# Mutating a helical minibinder against a response regulator receiver protein

The target is a bacterial response regulator receiver protein, and the binder is a helical miniprotein of 94 residues.

Target sequence: MSTQPIKVVLIDDEEEFSSTLAERLTLRGYETQTAASGEAGLDLVSNQPFDIAILDLLMPGMSGLDTLRQIKSLTPELPVVLLTGHGSTREGMEGMRLGAFDYLMKPLDINELTKKILSAVKN

Starting binder sequence: SSEEEEEEVERLSLELFKILAEIGRAKRSIANAPKISEENRRRLKELEERHFEIIEEFLETEDVERLKELIKRAKELLEEVVKLGARVAEENRQ

The site spans a target helix carrying T89, R90, G92, M93, E94 and R97, strand residues T84, D102, Y103 and M105, and loop residues such as H86 and F101. The binder faces this mix of nonpolar and charged groups with its first two helices. All structures and effects described here are model predictions, and none has been tested by experiment. Mutations always refer to the binder.

## F17Y

F17, in the binder's first helix, lies against target T84, T89, G92, M93 and Y103. With tyrosine here, predicted binding is much weaker, and the starting design stays. The complex cannot be modelled reliably. Tyrosine adds only a hydroxyl, so the pocket probably lacks room or a hydrogen-bond partner for it.

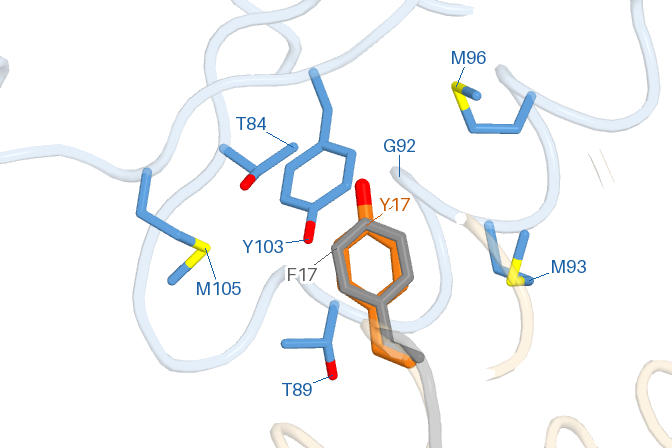
F17Y, with the old side chain in gray, the new one in orange and target residues, including T89, M93 and Y103, in blue. Throughout, dashed lines are the polar contacts of just the one model drawn; some don't hold up in repeat predictions, and the text doesn't count them.

## L14V+E53A

Binder L14, in the first helix, touches target T89 and M105, while E53, in the binder's second helix, has no lasting target contact. The pair is predicted to strengthen binding and is carried forward. V14 sits against target H86 and T89, and A53 stays out of contact. The shorter valine may fit better, although this design alone cannot separate the mutations.

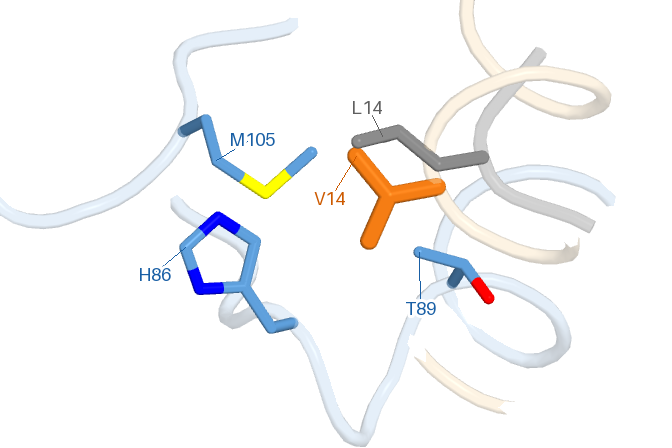
L14V beside target H86, T89 and M105.

## R25N

R25, in the binder's first helix, forms a salt bridge with target D102 but lies near the target's positive K116. Asparagine leaves computed binding about level and is not kept. N25 only grazes target F101 and D102. Losing the attraction may be offset by losing the repulsion.

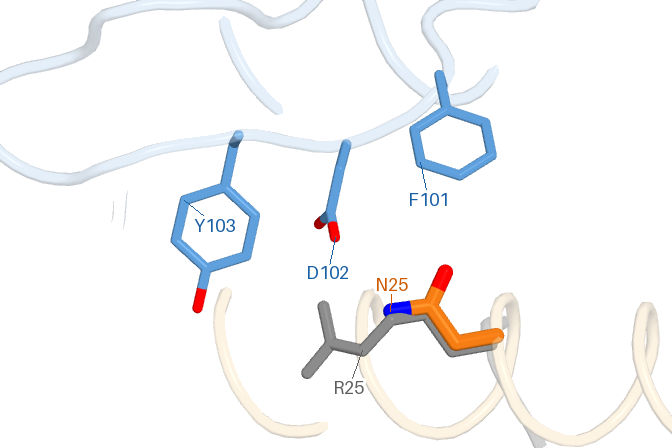
R25N with target F101, D102 and Y103.

## F52A

F52, in the binder's second helix, makes no persistent contact with the target. The alanine version is expected to be a stronger binder and becomes the best design so far. A52 is also out of contact, so the contacts do not explain the gain.

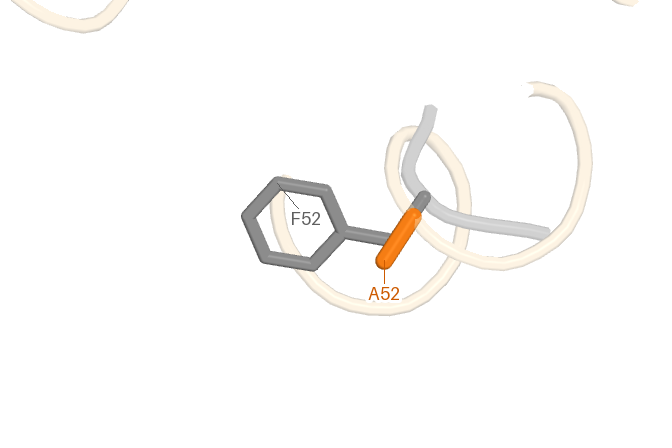
F52A, with no target residue near enough to draw.

## E60A

Binder E60, late in the second helix, has no regular partner on the target. With alanine, predicted binding is about the same, and glutamate stays. A60 has no partner either, suggesting that this charge matters little to the interface.

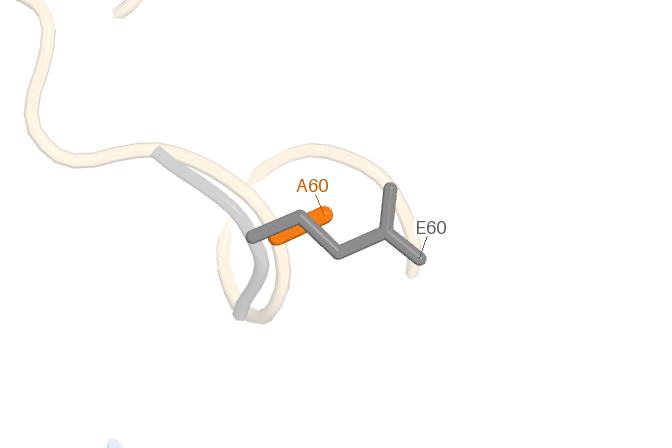
E60A, with no target residue in drawing range.

## S13E

S13, in the binder's first helix, hydrogen-bonds to target R90. Glutamate is predicted to weaken binding and is dropped. E13 does rest against R90 and form a salt bridge with it. The larger side chain may crowd an arginine that also bonds to the binder's backbone, so a new charge pair need not be a net gain.

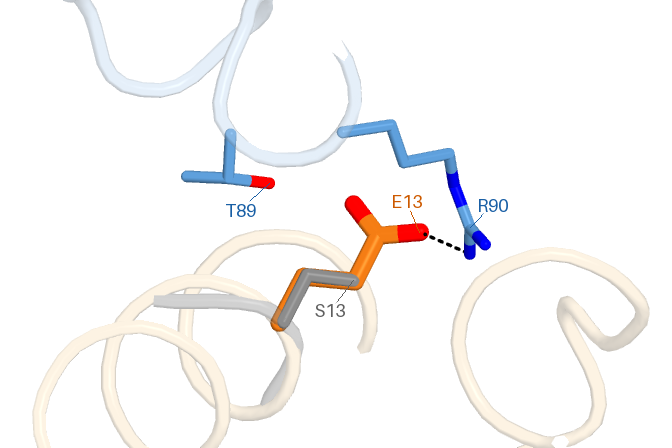
S13E next to target T89 and R90.

## R25D

Aspartate replaces binder R25, the salt-bridge partner of target D102. Computed binding goes down sharply, so arginine remains. D25 holds no lasting target contact. Since the similarly sized, neutral asparagine is tolerated, repulsion from D102 is the likely cause.

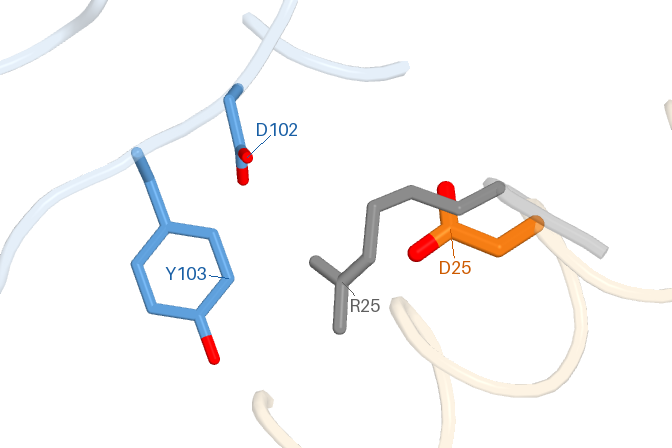
R25D with target D102 and Y103.

## E10N+L59R

Binder E10, in the first helix, touches target H86, and binder L59, in the second, lies against target R90 and E94. The modelled interaction gets much weaker, and neither mutation is kept. No dependable arrangement of the complex emerges. An arginine near target R90 and R97 could be repelled, but the effect of E10N cannot be separated out.

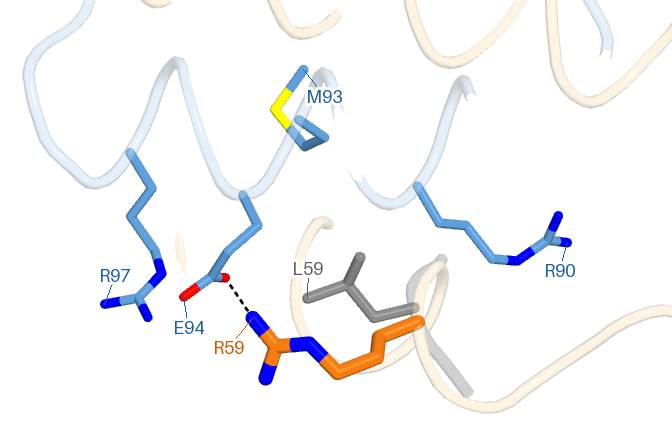
L59R among target R90, M93, E94 and R97.

## V14L

Binder V14, now touching target H86, T89 and M105, returns to leucine. Predicted binding is weaker, so valine stays. L14 reaches the same residues, but binder F17 loses its contact with target M105. The smaller valine probably lets the neighbouring ring settle in, which supports a role for L14V in the earlier paired gain.

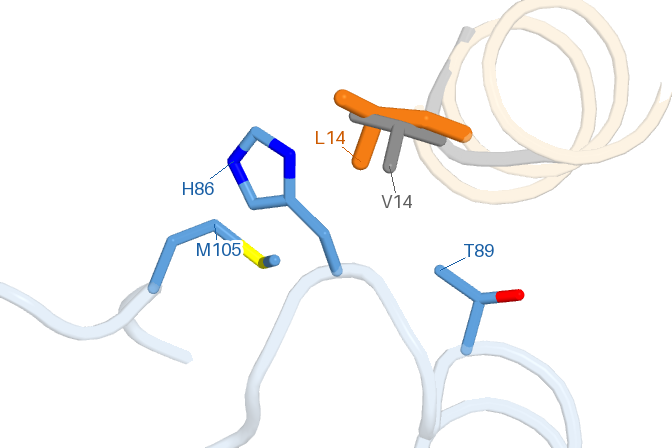
V14L beside target H86, T89 and M105.

## V64A

V64, in the binder's third helix, does not consistently touch the target. Alanine leaves the modelled interaction essentially unchanged and is not adopted. A64 is likewise out of contact, which probably explains why.

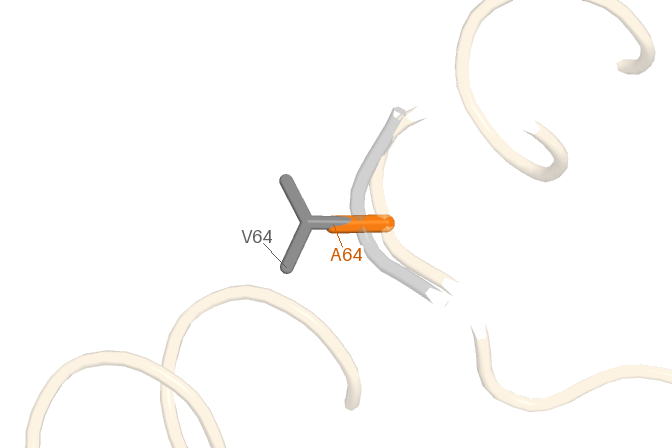
V64A, with no target residue close enough to show.

## E10Q

Binder E10 rests against H86 in a target loop. With glutamine, computed binding holds steady, and the best design so far stands. Q10 keeps the H86 contact, which therefore seems not to need a negative charge.

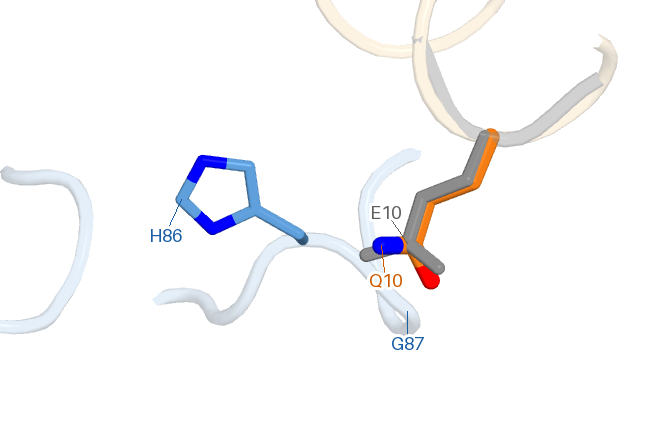
E10Q near target H86 and G87.

## L20R

L20, in the binder's first helix, meets target M93. The arginine version is expected to be a far weaker binder and is discarded. Its placement on the target is uncertain. Burying a long, charged side chain against nonpolar methionine is probably costly.

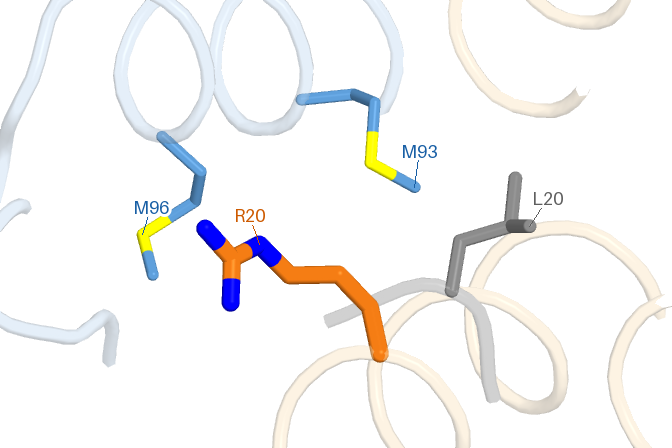
L20R with target M93 and M96.

## L59K+L67K

Binder L59 contacts target R90 and E94, while L67, in the binder's third helix, just brushes R90. The lysines are predicted to weaken binding greatly, and both leucines stay.

K59 makes a salt bridge with target E94 and a backbone hydrogen bond to R90, but sits near the target's positive R97. K67 has no lasting contact. Binder E62 gains a salt bridge with R90, whereas binder S13 and the backbones of F58 and T61 lose their hydrogen bonds to it. Disrupting that network probably outweighs the new charge pairs, though either mutation could be responsible.

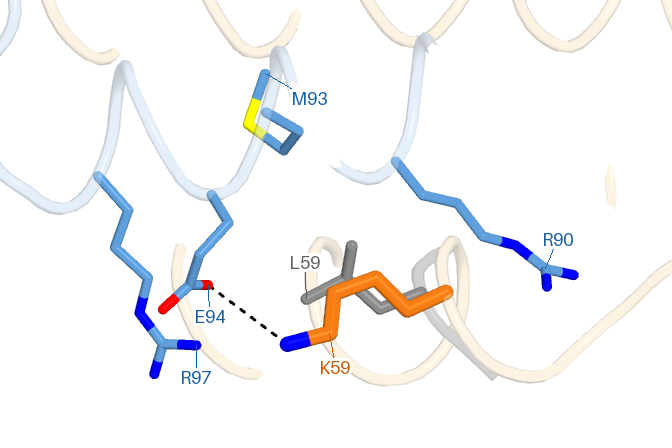
L59K among target R90, M93, E94 and R97.

## R25K

Binder R25, paired with target D102 and close to target K116, becomes lysine. Computed binding goes up, making this the best design so far. K25 keeps both the salt bridge and the like-charged neighbour, so the contacts do not account for the gain. Its smaller charged tip may fit the space more easily.

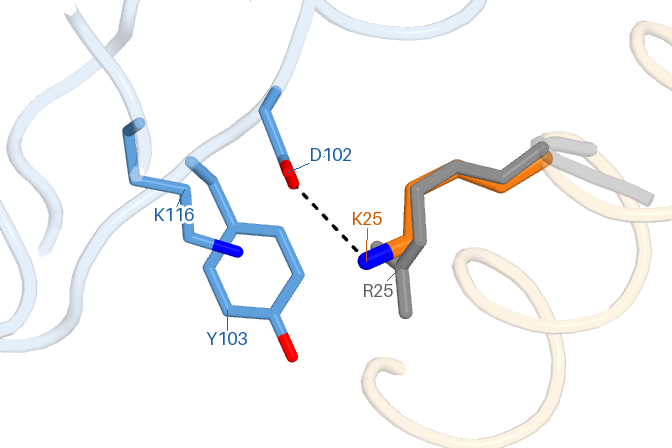
R25K with target D102, Y103 and K116.

## E7K

E7, early in the binder's first helix, has no stable target contact. Reversing its charge makes no appreciable difference to predicted binding, and glutamate is retained. K7 also finds no partner and probably faces solvent.

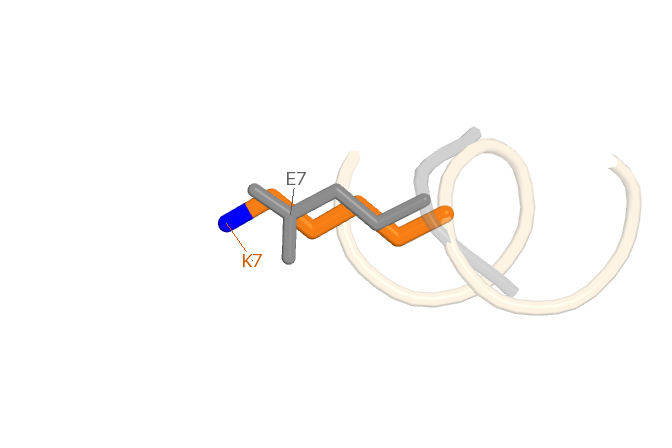
E7K, with no target residue near enough to appear.

## F17S+K25Y

Binder F17 fills the pocket lined by target T84, T89, G92, M93, Y103 and M105, and binder K25 pairs with target D102. The modelled interaction gets far weaker, and the pair is rejected. The structure is too uncertain for contacts to be read. Serine removes the ring and tyrosine removes the charge, and either loss could contribute.

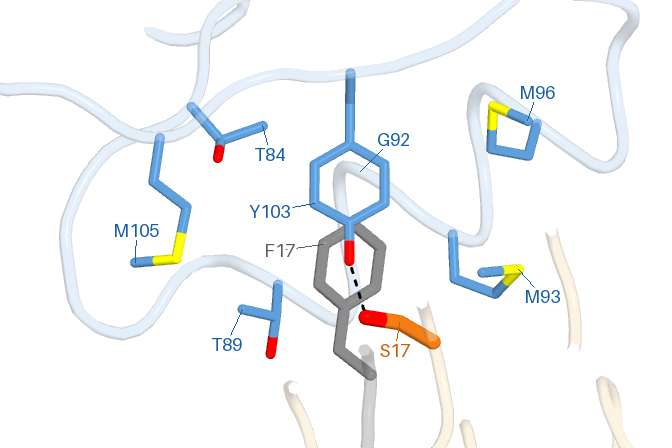
F17S among target residues including T89, M93, Y103 and M105.

## E60A with K25 present

Binder E60, still without a regular target contact, again becomes alanine. Computed binding stays about the same, and the mutation is left out. A60 remains unengaged, consistent with a side chain that contributes little to the interface.

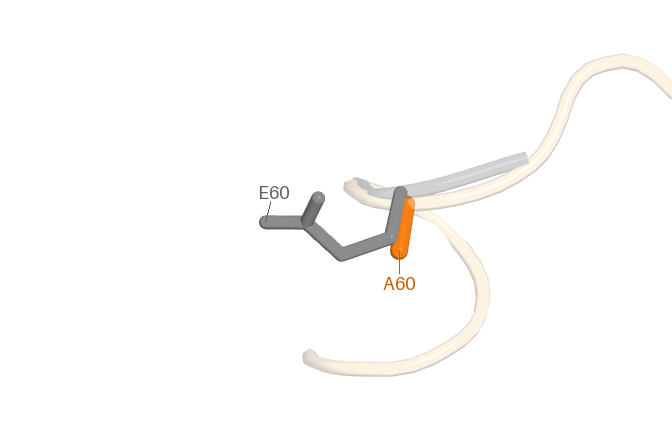
E60A, with no target residue close enough to draw.

## K25R+A52M

Binder K25, the partner of target D102, returns to arginine, and binder A52, which has no lasting target contact, becomes methionine. Predicted binding is weaker, so K25 and A52 stay. R25 keeps the salt bridge, still near target K116, and M52 lightly touches target R97. The loss fits the earlier preferences for lysine and alanine here, but each mutation's share is unknown.

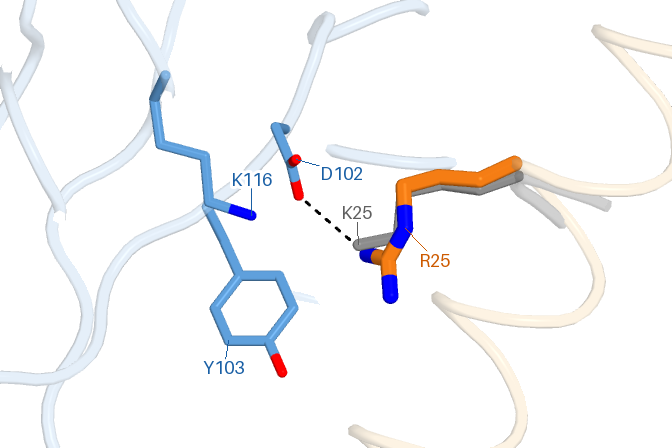
K25R with target D102, Y103 and K116.

## F17S

Binder F17, seated among target residues including T89, M93 and Y103, becomes serine with no accompanying mutation. Computed binding goes down steeply, and phenylalanine stays. The binder has no reliable position on the target. F17S is thus damaging by itself, probably because a small polar side chain leaves the pocket empty.

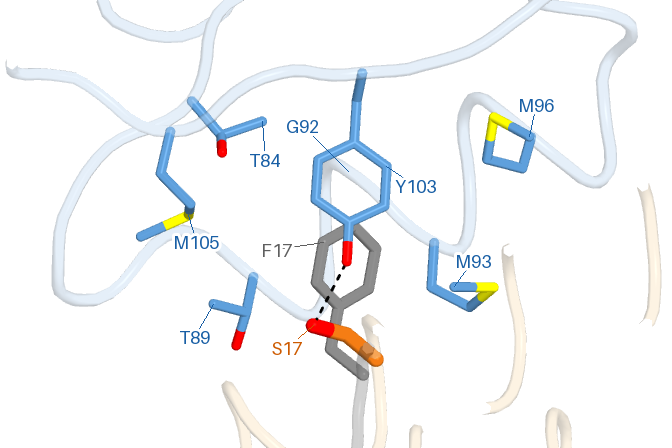
F17S with target residues including T84, M93 and Y103.

## The final design

The best design overall carries L14V+R25K+F52A+E53A. It is expected to be a much stronger binder than the starting design, and its interface is modelled with confidence.

Final binder sequence: SSEEEEEEVERLSVELFKILAEIGKAKRSIANAPKISEENRRRLKELEERHAAIIEEFLETEDVERLKELIKRAKELLEEVVKLGARVAEENRQ

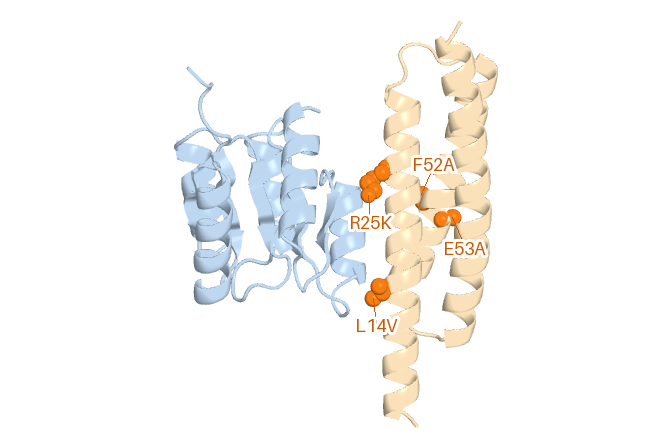
The whole final complex, with the target in pale blue, the binder in pale orange and the side chains that differ from the start as orange spheres.

## What this target wants from a binder

The predictions favor a nonpolar centre built on phenylalanine at binder position 17, with valine preferred to leucine at 14. Around it, binder L20, I55 and F58 cover target M93, and binder A21 meets target Y103.

At one edge, they favor keeping target R90 hydrogen-bonded to binder S13 and the backbones of F58 and T61, with L59 alongside. At the other, lysine is the best residue tried at binder position 25, opposite target D102. Binder R28 bonds to the backbone of target F101, and binder E56 pairs with target R97, though neither is probed by mutation. Alanine is favored at binder position 52 for reasons the contacts do not reveal, while E7K, E10Q, E60A and V64A make little difference.

The predictions argue against tyrosine or serine at binder position 17, arginine at 20, glutamate at 13 and aspartate at 25. Positive charge at 59 also looks risky, although it appears only in paired mutations.